The binder covered a mostly helical surface near the C-terminus of the target, an Activator of Hsp90 ATPase homologue 1/2-like C-terminal domain-containing protein from the Alteromonas/Salinimonas group. The surface mixed alanines and larger hydrophobic residues with charged side chains, and the binder was a nanobody (VHH) of 112 residues. All structures and changes in binding described here were computed, and none was checked by experiment.

Target sequence: MNNLSFHQSFSMPLTRLFNCFCKTELLVQWFMPEDMQLKYVVLDVREGAEFEMVFINEYGEMARRYTGEFAQVRANEQLLFTLKLDEGYESSVDVRFESVDSRSSTLHLNHEGLEGAEQIAFARAQWLARFDRLAKLTGLSEAS

Starting nanobody sequence: EVQLVESGGGLVQAGGSLRLSCVASGINIGSANMAWYRQPPGNERDWVATIYSSRTYYADSVKGRFTVSRDNAKNTLYLQMNSLEPEDTATYYCWDANRLIWGQGTLVTVSS

This is the structural model for those sequences.
């Protein structure tokens, strides 16, 4: 059983970090793949809701389509959702949020259901790039 | 065509240091999402370190001992390995995450 696990700290309050996953205008700023633009998004963060995000390069020649469903939404505590890229394997992402103090917070992210070294390497690279961009939205964070 | 060529591997005594290089062609390494992986004998490839934008990330097993960096003028990625342990013995690979391209690998052997 292959998985990825991350523990990341951010210079933002817990509620803001959680909202970066839940508010479309924030999410698109850090989740967006390298060298791509948002084509459209359907996002409603509640249990049982499906989501879809489509990104496309500037020439319209390559797209990435992320789909999934929220299995658990616990405000400021946890998001559990499925995630599939294009027609690839469905995987599972469990994000747990914690406050450190009034101005800083952490998340613990587990990504399971990835199959094979290449898929794991790709997902790791995407998450690390996303965390770098997320940290820049609201200030500095400790690199892990 | 994109190519990544690693060099700098060899035999080193435990506690020693070694610097690996990965020379890239066909890409601009300064804007790339680059990583080092290693494959111990008889095992799967393990992530070692990533450099993206101005940030670096390390596997727990190498944190504090290894440093990833790049020289944009030479289009070269580096891995500085200090305080080497026998468990660091592996073939080390450079990887371009954007294009999914691997280098050929360079062997590092750490003797006790």
């Amino acid at each position: 059983m292959n998985n990825l696990s991350f523990h990341q700290s951010f210079s933002m309050p817990l509620t803001r970090l959680f909202n970066c996953f839940c508010k479309t205008e924030l999410l698109v700023q850090w989740f967006m793949p390298e060298d791509m633009q948002l084509k459209y998004v359907v996002l409603d963060v509640r249990e049982g809701a499906e989501f879809e995000m489509v990104f496309i390069n500037e020439y319209g020649e390559m797209a990435r389509r992320y789909t999934g469903e929220f299995a658990q939404v616990r405000a400021n505590e946890q998001l559990l959702f499925t995630l599939k890229l294009d027609e690839g394997y469905e995987s599972s992402v469990d994000v747990r949020f914690e406050s450190v103090d009034s101005r800083s917070s952490t998340l613990h992210l587990n990504h399971e259901g990835l199959e094979g070294a290449e898929q794991i390497a790709f997902a790791r690279a995407q998450w690390l790039a996303r965390f770098d961009r997320l940290a820049k939205l609201t200030g500095l964070s400790e690199a892990s | 065509e994109v190519q990544l060529v690693e060099s700098g591997g060899g035999l080193v005594q435990a506690g020693g240091s070694l610097r690996l290089s990965c020379v890239a062609s066909g890409i601009n390494i300064g804007s790339a999402n680059m990583a080092w992986y290693r494959q111990p004998p008889g095992n799967e490839r393990d992530w070692v370190a990533t450099i993206y934008s101005s940030r670096t990330y390390y596997a727990d097993s190498v944190k504090g001992r290894f440093t990833v960096s790049r020289d944009n003028a030479k289009n070269t990625l580096y891995l500085q390995m200090n305080s080497l342990e026998p468990e660091d013995t592996a073939t080390y690979y450079c990887w371009d995450a954007n294009r999914l391209i691997w280098g050929q690998g360079t062997l590092v052997t750490v003797s006790s």

Residues are numbered sequentially along each chain, not by an antibody numbering scheme. In the starting model, the binder's framework residue Y37 lay against target A121, and W47 against R124 and L128. W95 in CDR3 covered A121 and A125, and N33 in CDR1 hydrogen-bonded to the backbone of A125. CDR2 reached target L128, A129, D132, R133, K136 and E34 through T50, Y52, S53, R55 and Y57. Each variant carried one binder substitution and was compared with the best design so far.

Y57P, in CDR2, gave a much poorer predicted binder. The tyrosine had packed against target L128 and hydrogen-bonded to its backbone, whereas the proline variant could not be placed on the target with confidence. Proline has neither the reach nor the aromatic face of tyrosine, and it may also have strained the binder's backbone.

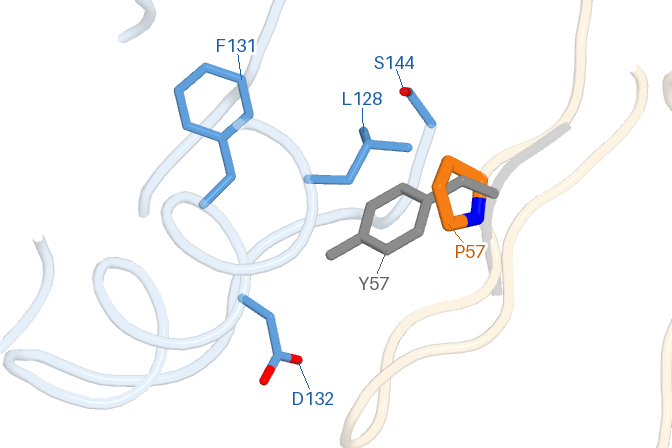
Y57P laid onto the earlier design's pose near target L128, F131 and D132, with the old side chain in gray, the new one in orange and target residues in blue. Throughout, dashed lines are the polar contacts of just the one model drawn; some don't hold up in repeat predictions, and the text doesn't count them.

S53N, also in CDR2, was predicted to be advantageous and was carried forward. The serine had formed a hydrogen bond with target K136, while the asparagine only grazed D132 and K136. An amide is chemically suited to this charged pair, but such light contacts did not explain the gain.

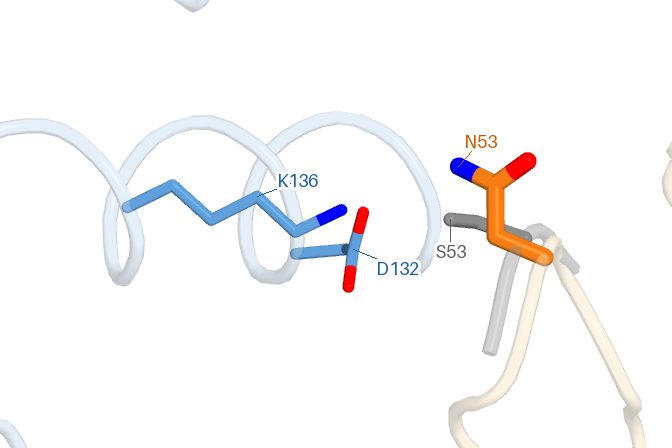
S53N beside target D132 and K136.

With N98V in CDR3, predicted affinity was far lower. The asparagine had hydrogen-bonded to target E34, and no reliable pose emerged for the variant. The valine side chain cannot donate a hydrogen bond, so the substitution probably replaced a polar partner of the carboxylate with an ill-suited hydrophobic group.

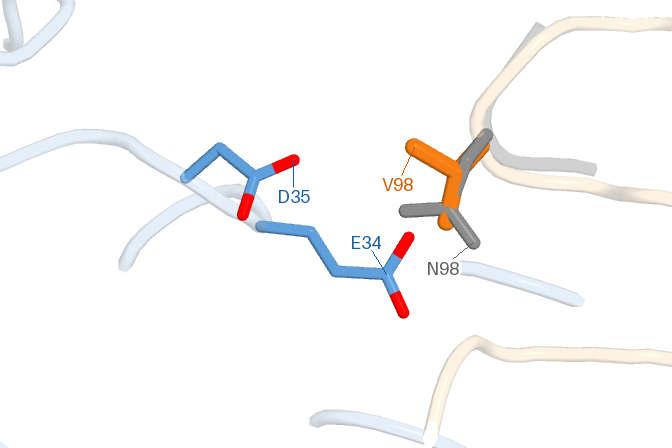
N98V near target E34 and D35.

Y57N was predicted to be severely damaging. The tyrosine's packing and backbone hydrogen bond at target L128 gave way to an uncertain binding mode. Asparagine can form hydrogen bonds, but it is short and polar and probably could not cover the leucine.

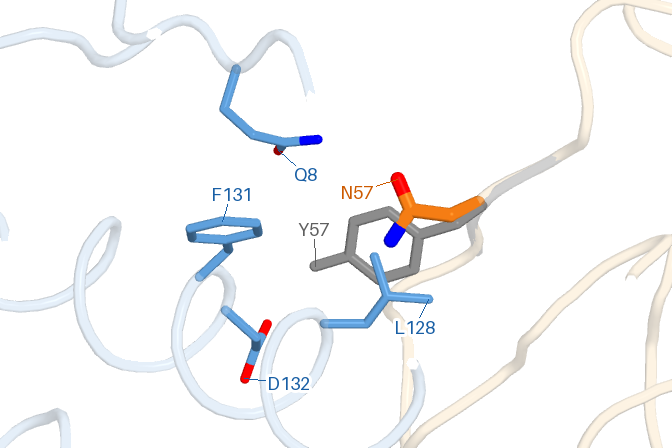
Y57N laid onto the earlier design's pose, with target Q8, L128, F131 and D132.

Y57H likewise produced a far poorer predicted binder, with no dependable model of the complex. Histidine retained an aromatic ring where tyrosine had met target L128, but its ring is smaller and more polar. Aromatic character alone therefore appeared insufficient, and size or hydrophobicity seemed to matter as well.

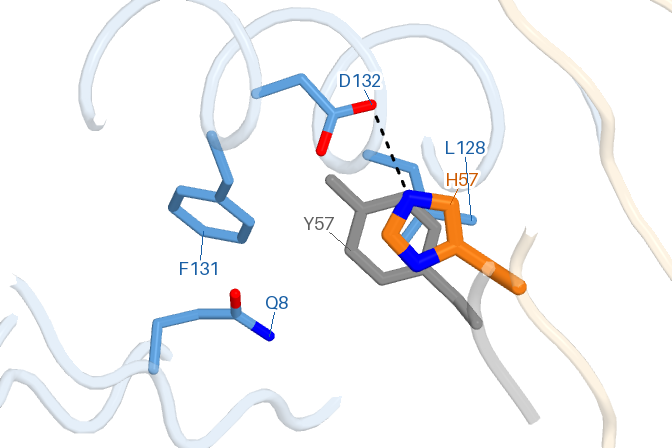
Y57H among target Q8, L128, F131 and D132.

L100I, in CDR3, lowered predicted affinity. Both leucine and isoleucine packed against target F122, but in the variant the binder's W47 lost its contact with L128. Moving the side-chain branch closer to the backbone may have shifted the way the nanobody sat on the helix, with a cost elsewhere in the interface.

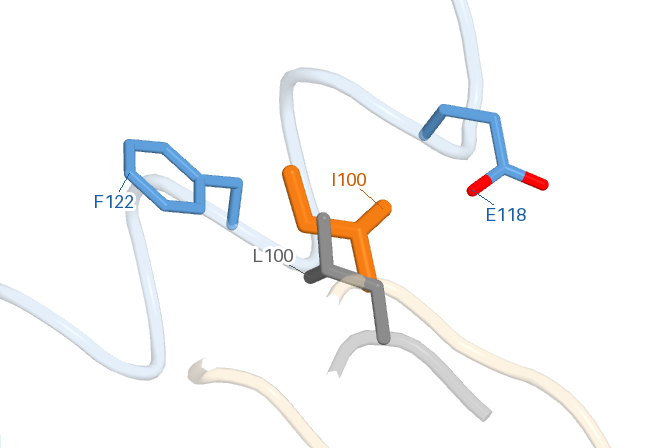
L100I next to target E118 and F122.

Y52F, in CDR2, was predicted to be highly damaging. The tyrosine had hydrogen-bonded to target E34 and R133 and packed against E34, A129 and D132, while the phenylalanine variant had no well-defined pose. Removing only the hydroxyl may have left a bulky nonpolar ring among charged residues with no way to satisfy them.

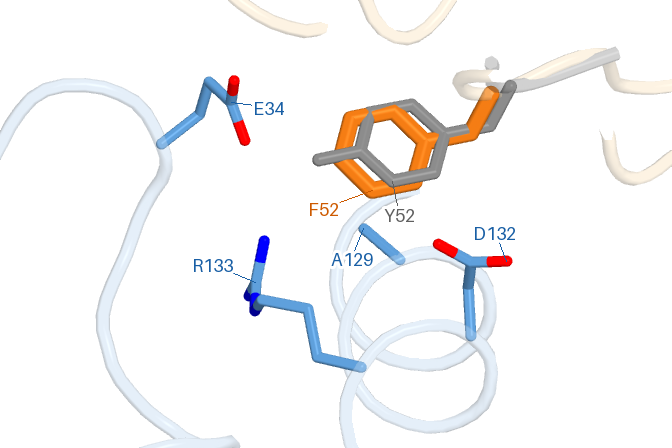
Y52F with target E34, A129, D132 and R133.

Y52V gave a better predicted binder and joined S53N in the best design so far. Of the tyrosine's contacts, valine kept only the packing against target A129, and the binder's W102 also lost contact with E118. The contacts thus did not account for the gain, although the result showed that the hydrogen bonds to E34 and R133 were dispensable. One reading consistent with Y52F was that a ring here needed its hydroxyl, whereas a small side chain could rest on the helix without intruding among the charges.

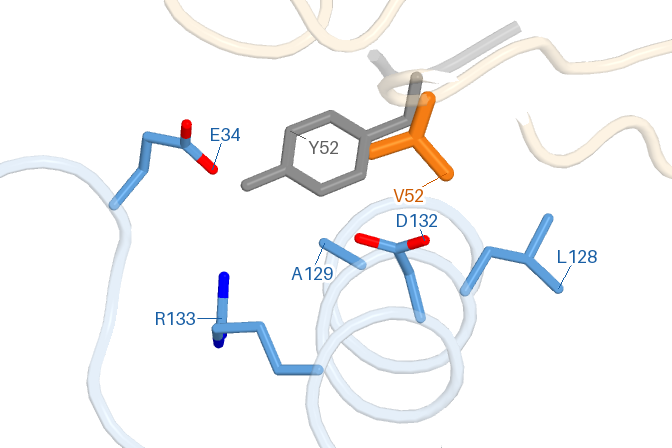
Y52V with target E34, L128, A129, D132 and R133.

For Y57K, predicted affinity fell sharply. In the best design so far, Y57 still packed against target L128 but no longer hydrogen-bonded to it, and the lysine variant yielded no trustworthy pose. Lysine is long, but its flexible, charged side chain was presumably a poor replacement for a broad ring against a hydrophobic residue.

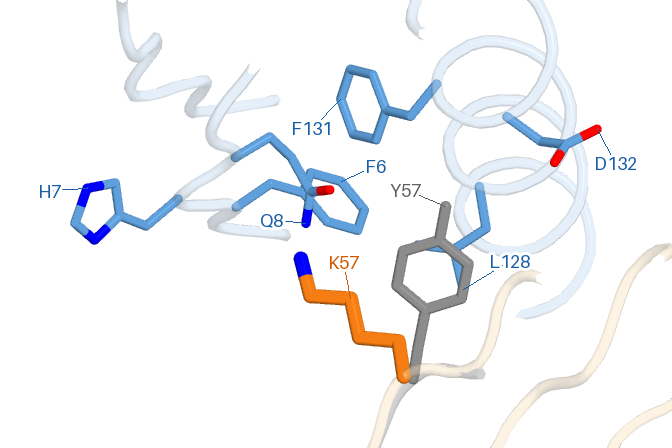
Y57K laid onto the earlier design's pose, with target F6, H7, Q8, L128, F131 and D132.

The CDR2 variant R55Y was a much poorer predicted binder. The arginine had lain against target D132, and with tyrosine the position of the nanobody became uncertain. Replacing a flexible cation with a rigid, neutral ring probably removed a favorable attraction to the aspartate.

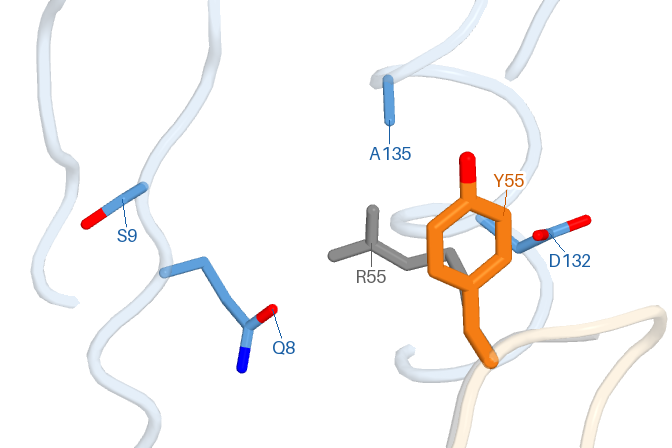
R55Y laid onto the earlier design's pose, with target Q8, S9, D132 and A135.

Y57D was predicted to be very damaging. The tyrosine had covered target L128, but the aspartate variant could not be modelled confidently in the complex. A short carboxylate offers little surface to a leucine and may also have been repelled by the nearby target D132. Neither sign of charge had suited this position.

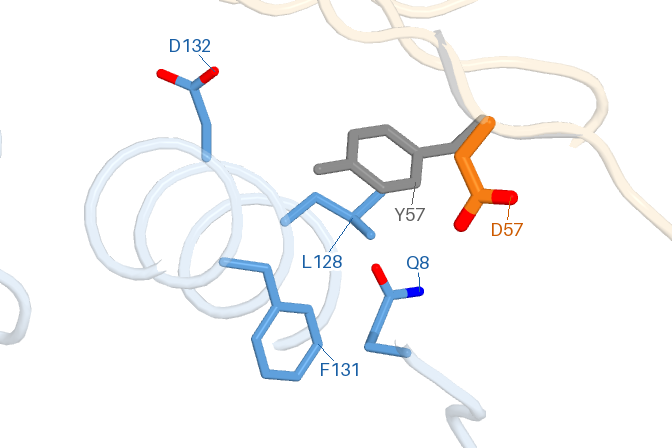
Y57D laid onto the earlier design's pose, with target Q8, L128, F131 and D132.

Predicted affinity was higher with N33Q in CDR1, and the substitution was retained alongside Y52V and S53N. Glutamine preserved the hydrogen bond that asparagine had made to the backbone of target A125 and added packing against the same residue. Elsewhere, the binder's N53 came to rest against D132, while V52 lost contact with A129. The extra methylene probably allowed the side chain to fill space over the small alanine while keeping its amide bonded.

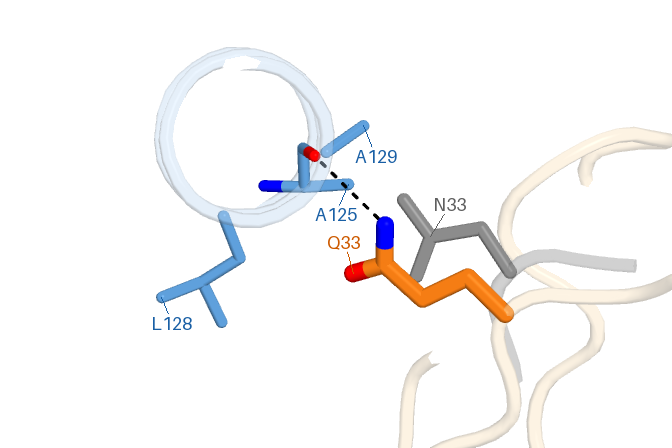
N33Q beside target A125, L128 and A129.

Y57W yielded a better predicted binder and became part of the best design so far. Like tyrosine, tryptophan packed against target L128, and it added a hydrogen bond to Q8 on a neighboring strand. The binder's N53 no longer packed against D132. The indole appeared to supply the broad hydrophobic face that the poorer variants at this position had lacked, together with an NH group within reach of the strand.

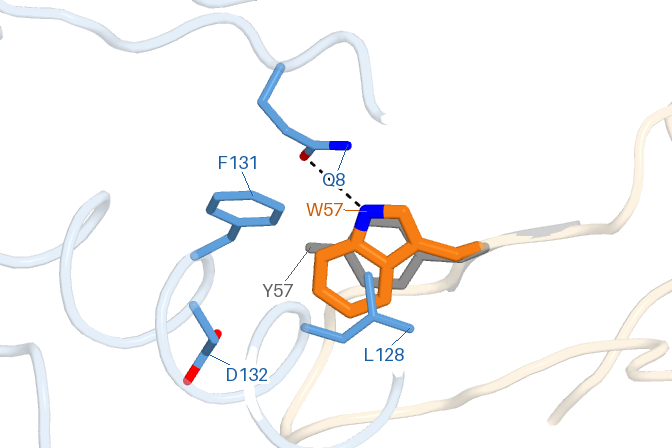
Y57W among target Q8, L128, F131 and D132.

N53I made predicted affinity much lower. In the best design so far, the asparagine hydrogen-bonded to target D132, whereas isoleucine lost that bond and made only marginal contact with K136. New packing between the binder's W57 and D132 did not compensate. Since serine and asparagine had each found a hydrogen-bonding partner here, this charged part of the helix seemed to call for a polar side chain.

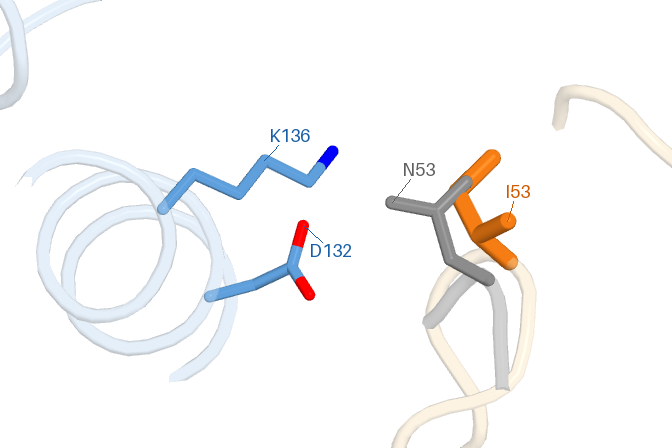
N53I beside target D132 and K136.

R55I was predicted to be strongly damaging. By this stage the arginine both packed against target D132 and formed a salt bridge with it, and the isoleucine variant had no credible pose. Together with R55Y, this suggested that neither aromatic nor aliphatic bulk could stand in for a long, positively charged side chain at the aspartate.

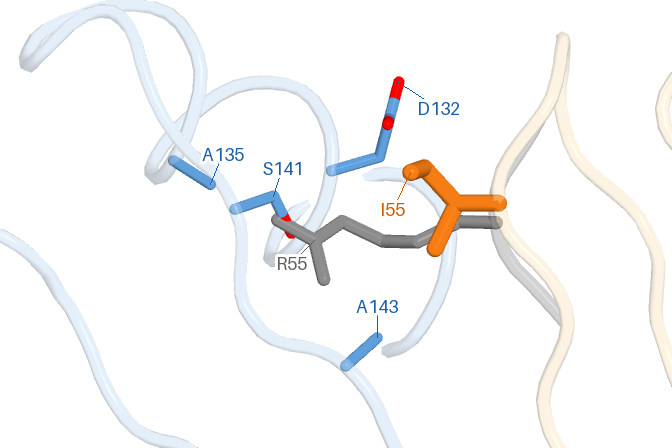
R55I with target D132, A135, S141 and A143.

W57F was predicted to be tolerated, with essentially no change, and tryptophan was kept. Phenylalanine gave up the hydrogen bond to target Q8 but packed against Q8, L128 and F131, and the binder's W47 regained contact with L128. The hydrogen bond was therefore not essential, and wider packing may have offset its loss. What the accepted residues at position 57 shared was a large, mainly hydrophobic aromatic side chain.

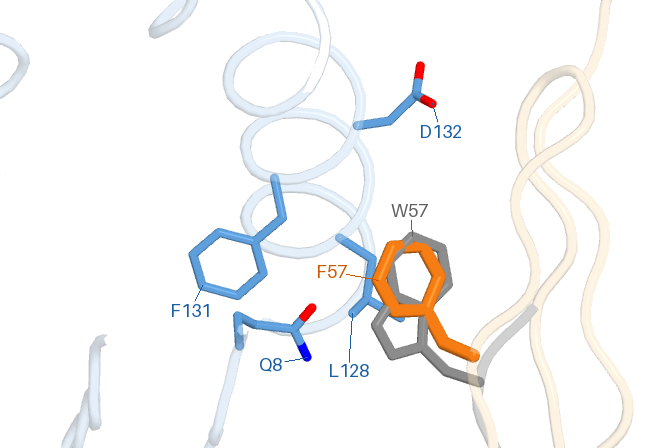
W57F among target Q8, L128, F131 and D132.

The best design overall carried N33Q+Y52V+S53N+Y57W. It was a far better predicted binder than the starting nanobody, and its interface was modelled with confidence.

Final nanobody sequence: EVQLVESGGGLVQAGGSLRLSCVASGINIGSAQMAWYRQPPGNERDWVATIVNSRTWYADSVKGRFTVSRDNAKNTLYLQMNSLEPEDTATYYCWDANRLIWGQGTLVTVSS

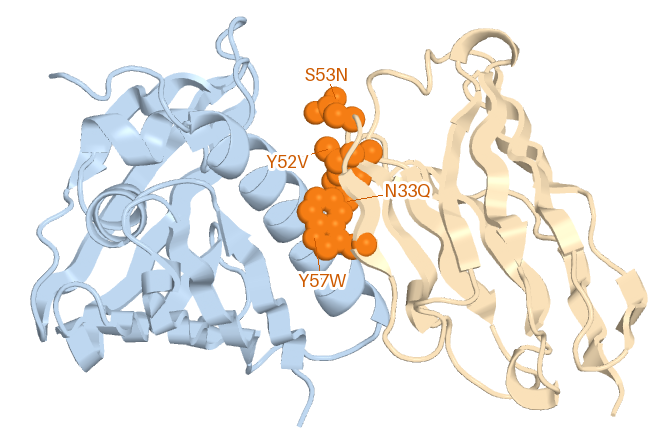
The whole final complex, with the target in pale blue, the binder in pale orange and the side chains that differ from the start as orange spheres.

Taken together, the predictions favored hydrophobic cover along the target helix from A121 to L128, with polar and charged partners at D132. In the final model, the binder's Y37, W47, T50 and W95 packed against A121, R124, L128 and the A121/A125 pair, respectively, although none of these positions was varied. At binder position 33, glutamine was preferred to asparagine and both packed on A125 and bonded to its backbone. Position 57 needed a large hydrophobic ring against L128, with tryptophan and phenylalanine about equal and tryptophan ahead of tyrosine. Around target D132, the predictions favored a compact valine at 52, which packed against the aspartate in the final model, a hydrogen-bonding asparagine at 53 and a salt-bridging arginine at 55. They argued against proline, asparagine, histidine or charged residues at 57, phenylalanine at 52, isoleucine at 53, and tyrosine or isoleucine at 55. In CDR3, tested only in an earlier design, they favored keeping a polar asparagine at 98 rather than valine near target E34, and leucine at 100 rather than isoleucine against F122.